# Reading an antibody interface, one side chain at a time

Let's begin with a glutamate. It sits in a short helical stretch of our target, S-adenosylmethionine decarboxylase proenzyme from Cellulomonadaceae, surrounded by the light chain of an antibody Fv. Every structure you'll meet is computed, and every binding change is a prediction rather than a measurement.

Here is the target: MPTDQVNRNLVYVFDVSGGDPALLDDETTVRTCIAQVVDRAGLTPLGETSHRFAPQGFSMATLLAESHLAVHTWPEEGTAYLTLTTCRAPSSGSFEEDTRSLLRETFSAAGVTVRTLL

And the starting Fv: VH: QVQLVQSGAEVKKPGSSVKVSCKASGGTSNMHIFSWVRQAPGQGLEWMGWINMKIGKTNYAQKFQGRVIITADESSNTAYMELNSLKSEDTAVYYCAKLVVEPYYDSGGPGLRRIFIWGQGTMVTVSS VL: DIVLTQTPLSLPVSLGDQASISCRSSQSLVSRFGNNQLHWYLQKPGQSPKLLIYKASNRLSGVPDRFSGSGSGTDFTLKISRVEAEDLGVYFCSQWMGTTPWTFGAGTKLELK

Computed backbone of the complex, before any changes:
Amino acid sequence: MPTDQVNRNLVYVFDVSGGDPALLDDETTVRTCIAQVVDRAGLTPLGETSHRFAPQGFSMATLLAESHLAVHTWPEEGTAYLTLTTCRAPSSGSFEEDTRSLLRETFSAAGVTVRTLL
Amino acid sequence: QVQLVQSGAEVKKPGSSVKVSCKASGGTSNMHIFSWVRQAPGQGLEWMGWINMKIGKTNYAQKFQGRVIITADESSNTAYMELNSLKSEDTAVYYCAKLVVEPYYDSGGPGLRRIFIWGQGTMVTVSS
Amino acid sequence: DIVLTQTPLSLPVSLGDQASISCRSSQSLVSRFGNNQLHWYLQKPGQSPKLLIYKASNRLSGVPDRFSGSGSGTDFTLKISRVEAEDLGVYFCSQWMGTTPWTFGAGTKLELK
Repeated sequence: MPTDQVNRNLVYVFDVSGGDPALLDDETTVRTCIAQVVDRAGLTPLGETSHRFAPQGFSMATLLAESHLAVHTWPEEGTAYLTLTTCRAPSSGSFEEDTRSLLRETFSAAGVTVRTLL
Repeated sequence: QVQLVQSGAEVKKPGSSVKVSCKASGGTSNMHIFSWVRQAPGQGLEWMGWINMKIGKTNYAQKFQGRVIITADESSNTAYMELNSLKSEDTAVYYCAKLVVEPYYDSGGPGLRRIFIWGQGTMVTVSS
Repeated sequence: DIVLTQTPLSLPVSLGDQASISCRSSQSLVSRFGNNQLHWYLQKPGQSPKLLIYKASNRLSGVPDRFSGSGSGTDFTLKISRVEAEDLGVYFCSQWMGTTPWTFGAGTKLELK
């Protein structure tokens, strides 16, 4: 029985491991990935902020009408993570698996895991 | 298991160029970085640069900037290193090394590590 | 570029001796994730370098436990508790941090007295 009279925030955390360092450090690669995740989730981007680390690494956060999304990369470790907070489940029941596959392909990763909080 | 096979030894005259190939085969590595490292006789290892063959991005060691060109052919999974304006001090063994992900198991359970697999090396001799 | 300084450059030993090789880095090798990105290789004559120790202290599979790596930040040590004939060769420390230049120490030749 649904009891969600109050909006519940869903938090997805995707952890990328064994990724290609040049792809993880490539701003265009990361930005394209973010745009695809937002589009697949059916969410509305409002603005963004980003930072390129010296000597490497990239972080970006996208403000959404429904909440936010962030990506952080560590080329030196071959890792990244993507967090998505939203007040409703994405419209597709395959969102988690599709996003895992996108991240694996995007960063040529050996593994991508997903956790859902809240 | 990924294996790297490099082209054969070469003898060159000063002022000429050399192009060494490195073909990767086997395994299912998702990594796209090939590095080139050389070793003059009796000396240490010297990194020359890398290429990511998926996006074509390169990074060259400052010492070789302007003389080295690293390229790749993704369809044949082959990287190339071209060194121009050869001098006698360029006499060395030239290695390619490919970044791969290797699974491992220890007392903490399964894990992944990123390591370089090395080719057999290509001797380039520049006679003065 | 990060400079790695190895000492000694030559290390004569008798079989059964303990050997100790030092590697000092011009900059900290601790990644933003807290891991030391320092690795140790052994190169035998006529062969390509072979990785022994990954991330300062982690032995690869098949590397005997007489090899141990230690250190953090800028100072690292490789120890061989009882040198065997198969351990002879040149040892290199190396650092590689993702997309930045890959650099090596000058090498330490482990050889019989």

Our glutamate is Glu77. Target residues carry no prefix, while H: and L: mark the antibody's heavy and light chains, each numbered sequentially. We compare every variant with the reference, the best design so far.

## L:F33L and L:Q37Y

This variant is predicted to bind more strongly than the starting design. In CDR-L1, leucine touches Trp74 and Glu77 just as phenylalanine did. Tyrosine keeps glutamine's hydrogen bond to Glu77, adds one to the Glu76 backbone and rests against both. Its reach may help, but we can't divide the credit. Both substitutions enter the reference.

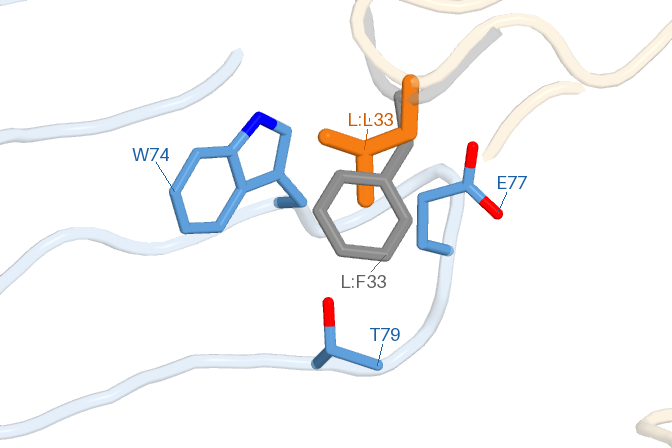
L:F33L near Trp74, Glu77 and Thr79, with the old side chain gray, the new one orange and target residues blue. The close-ups each come from a single predicted structure, whose polar contacts are dashed; the description keeps to bonds found in a majority of the models.

## H:K54L and L:Y37N

Checked in silico, this pair looks like a downgrade. In CDR-H2, leucine still touches Leu23 but cannot make lysine's hydrogen bond to the Glu105 backbone. The short L:Asn37 holds Glu77 but lets go of Glu76. Either loss could matter, and the reference stays.

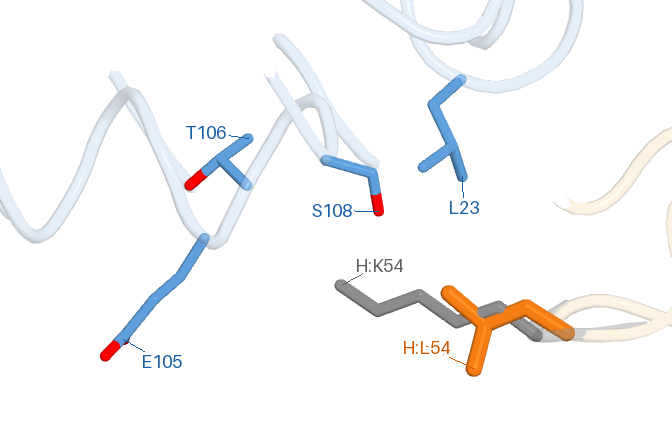
H:K54L near Leu23, Glu105 and Ser108.

## L:S31N and L:M97F

The prediction here is a setback. Asparagine extends serine's hydrogen bonding from Glu77 to Glu76, while phenylalanine in CDR-L3 keeps the backbone bond to Gln56 and touches Glu76. But L:Arg32 loses its salt bridge to Glu76, and L:Thr99 its side-chain bond to Gln56. Perhaps the larger residues crowd their neighbors. We keep neither.

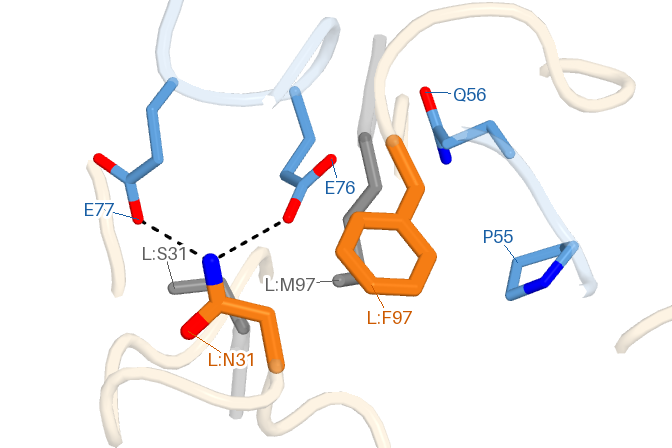
L:S31N and L:M97F near Gln56, Glu76 and Glu77.

## H:K54N and L:S31H

Against the reference, this variant is expected to bind more weakly, so we set it aside. H:Asn54 leaves Leu23 and Glu105 to bond with Asp20, and H:His32 loses its bonds to Asp20 and Ser108. L:His31 trades Glu77 for a bond to the Gln56 backbone. The new partners apparently don't compensate for the old.

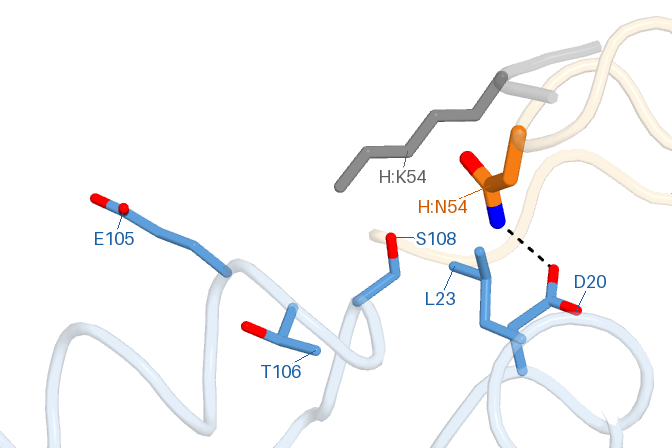
H:K54N near Asp20, Leu23 and Glu105.

## H:N52I and L:N35H

Predicted affinity is severely compromised. L:His35 preserves asparagine's bond to Glu77. In CDR-H2, isoleucine touches Ala22 and Leu23 but gives up the hydrogen bond to Asp20. Leaving a carboxylate without its partner is a plausible cost, though the histidine may contribute too. Neither goes forward.

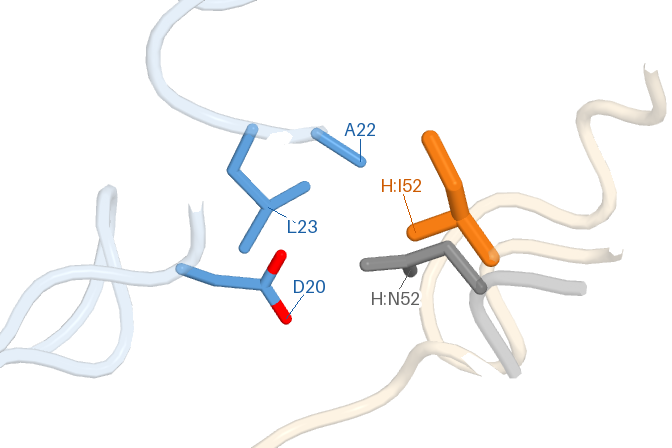
H:N52I near Asp20, Ala22 and Leu23.

## H:M31N and L:Y37Q

These substitutions leave the modelled association about the same. In CDR-H1, methionine lay against Gly19 and Asp20; asparagine stays by Asp20 and bonds to the Gly18 and Ser108 backbones. Restoring L:Gln37 surrenders the Glu76 contacts. A gain may cancel a loss, or neither may matter much. The reference stands.

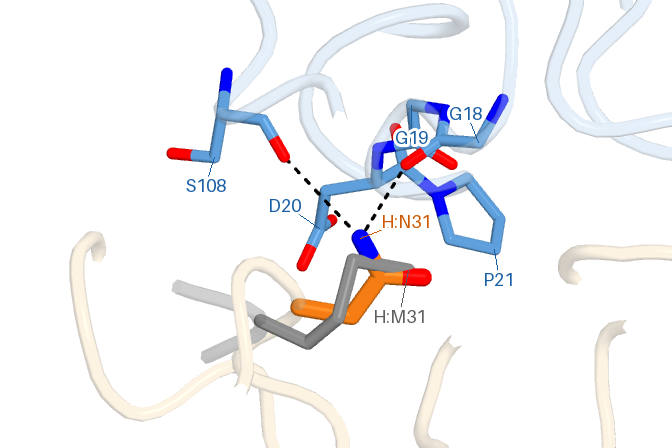
H:M31N near Gly18, Asp20 and Ser108.

## L:T99N

It seems, from the prediction, that this variant binds less strongly. Threonine in CDR-L3 touches Pro21 and hydrogen-bonds to Asp25 and Gln56. Asparagine retains most of that and adds Ala22, but loses the side-chain bond to Gln56. That suggests the hydroxyl's exact placement matters, and threonine stays.

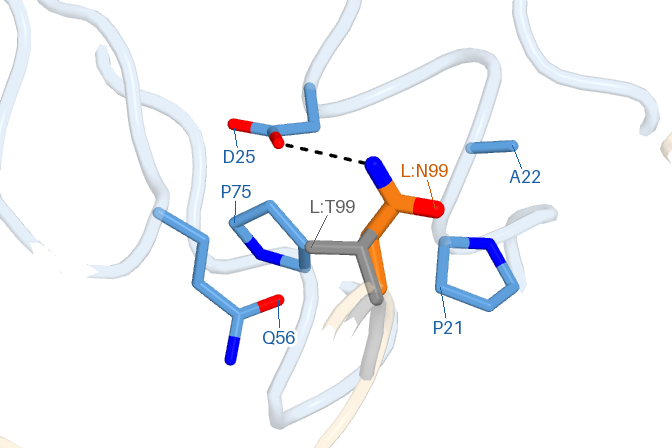
L:T99N near Pro21, Asp25 and Gln56.

## H:R114L

Computationally, this looks like a wash. Arginine in CDR-H3 bonds to the Pro75 and Glu76 backbones and lies along Glu77 and Gly78. Leucine drops those bonds and settles against Pro21 and Gly78. So the charge appears dispensable, even beside glutamates. With no gain, we leave the reference alone.

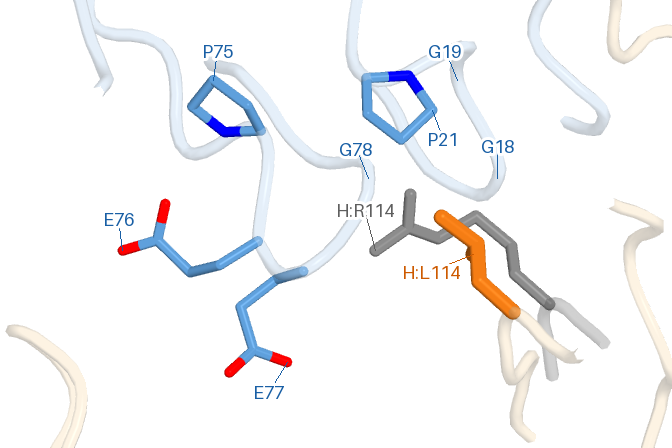
H:R114L near Pro21, Pro75, Glu76 and Gly78.

## H:W50L and L:T99Y

In sum, we have a large predicted setback. Leucine in CDR-H2 loses tryptophan's contact with Ala22 and finds no lasting replacement. Tyrosine reaches Ala22 but abandons Pro21, Asp25 and Gln56. Shrinking one residue and enlarging the other probably spoils the fit around this helix. We discard both.

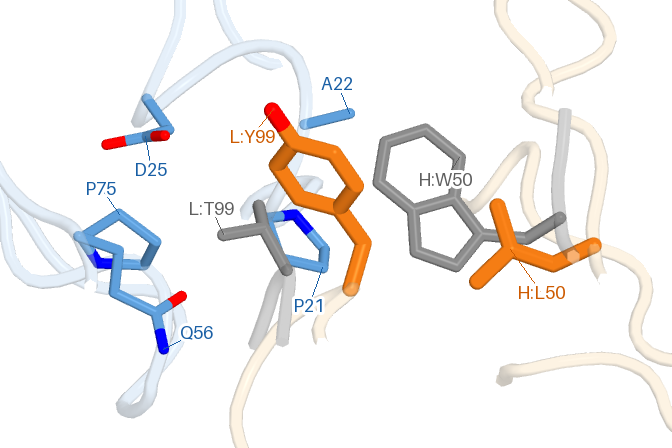
L:T99Y and H:W50L near Pro21, Ala22, Asp25 and Gln56.

## H:R114F

So, phenylalanine versus arginine: the variant is computed to bind tighter. Arginine's bonds to the target backbone go, and the ring lies against Gly18 and Gly78. Glycines leave backbone exposed, and a flat ring may cover it better than leucine does. H:Lys57 also gains a salt bridge to Asp26. This becomes the reference.

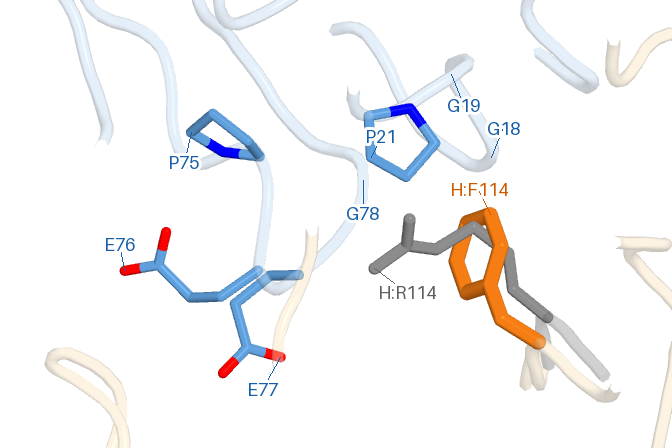
H:R114F near Gly18, Pro75, Glu76 and Gly78.

## H:L112F

Expected affinity is essentially unaltered. This CDR-H3 leucine touches Ser17, and phenylalanine spreads further, onto Gly18 and Ala110. The added contact brings no evident benefit, and the structure doesn't tell us why. Leucine remains.

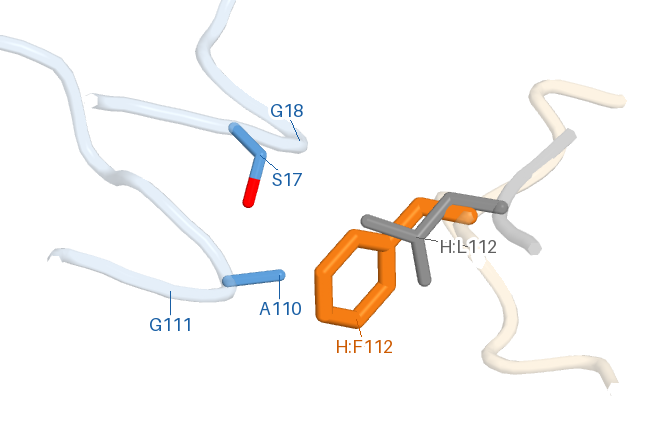
H:L112F near Ser17, Gly18 and Ala110.

## H:L112K and L:R32H

Relative to the reference, this pair weakens the predicted association. Lysine shifts from Ser17 to Ala110. In CDR-L1, histidine hydrogen-bonds to Trp74 and Glu76, but arginine's salt bridge to Glu76 and bond to the Thr73 backbone disappear. Mostly neutral histidine may be a poor stand-in, although lysine could share responsibility. We take neither.

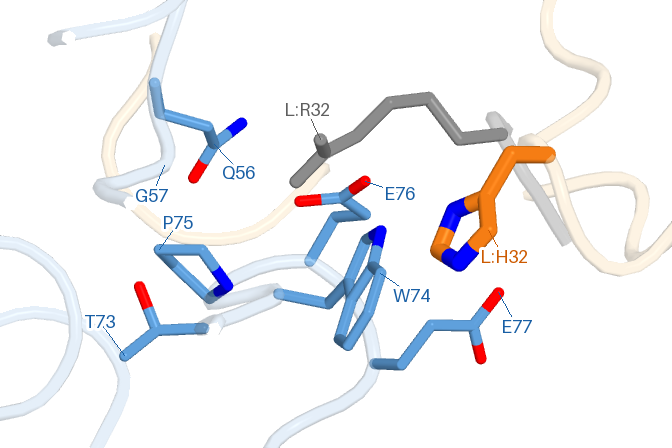
L:R32H near Thr73, Trp74 and Glu76.

## H:M31L and H:K54R

This variant seems to bind more strongly in the prediction. Leucine keeps methionine's contact with Asp20 but leaves Gly19. Arginine preserves lysine's contacts with Leu23 and the Glu105 backbone, and adds a hydrogen bond to Ser108. Its branched, donor-rich tip offers a likely explanation, though it isn't tested alone. Both join the reference.

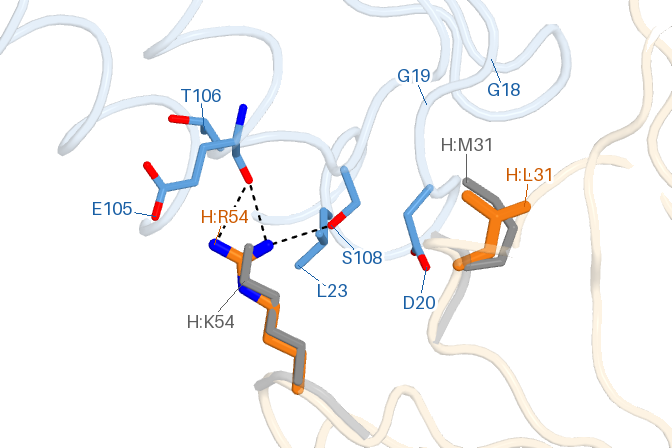
H:M31L and H:K54R near Asp20, Leu23, Glu105 and Ser108.

## H:N30H

In silico, this comes out even. Asparagine in CDR-H1 only grazes Ser108. Histidine bonds to the Gly18 and Ser108 backbones and lies along Ser108, Ala109 and Ala110. Those contacts would suggest a gain, so they don't explain the result. We keep asparagine.

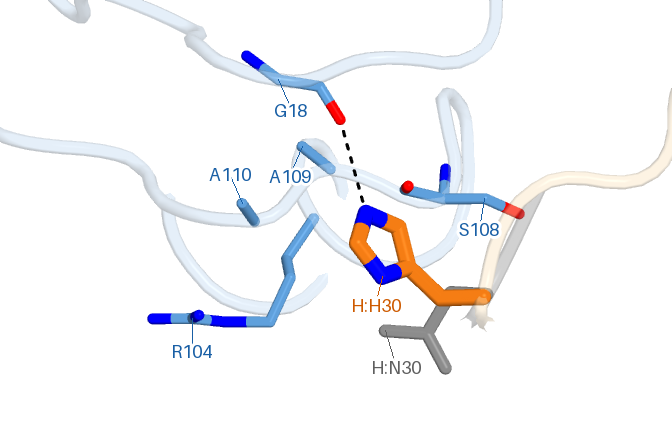
H:N30H near Gly18, Ser108, Ala109 and Ala110.

## What this target wants

The best design overall carries L:F33L, L:Q37Y, H:R114F, H:M31L and H:K54R. It is predicted to bind far better than the start, with a confidently modelled interface.

Here is its sequence: VH: QVQLVQSGAEVKKPGSSVKVSCKASGGTSNLHIFSWVRQAPGQGLEWMGWINMRIGKTNYAQKFQGRVIITADESSNTAYMELNSLKSEDTAVYYCAKLVVEPYYDSGGPGLRFIFIWGQGTMVTVSS VL: DIVLTQTPLSLPVSLGDQASISCRSSQSLVSRLGNNYLHWYLQKPGQSPKLLIYKASNRLSGVPDRFSGSGSGTDFTLKISRVEAEDLGVYFCSQWMGTTPWTFGAGTKLELK

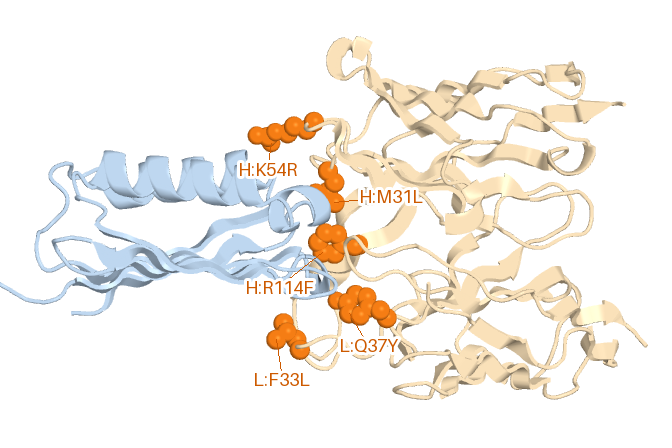
The final complex, with the target pale blue, the binder pale orange and side chains that differ from the start as orange spheres.

What do the predictions favor? Around Glu76 and Glu77, they favor hydrogen-bond donors: L:Ser31, L:Asn35 and L:Tyr37. Over Gly18 and Gly78, they prefer a flat aromatic at H:114, and toward Asp25 and Gln56, a compact hydroxyl at L:99. Those last preferences rest on single substitutions, making them our clearest lessons.

Paired substitutions more tentatively support a long, basic side chain at H:54 for Glu105 and Ser108, a polar partner for Asp20 at H:52, tryptophan at H:50 against Ala22, and arginine at L:32.

The predictions argue against shortening H:54, enlarging L:31 or L:99, and stripping Asp20 of its partners. Nor do they reward extra contact for its own sake, as the larger residues at H:30 and H:112 show us.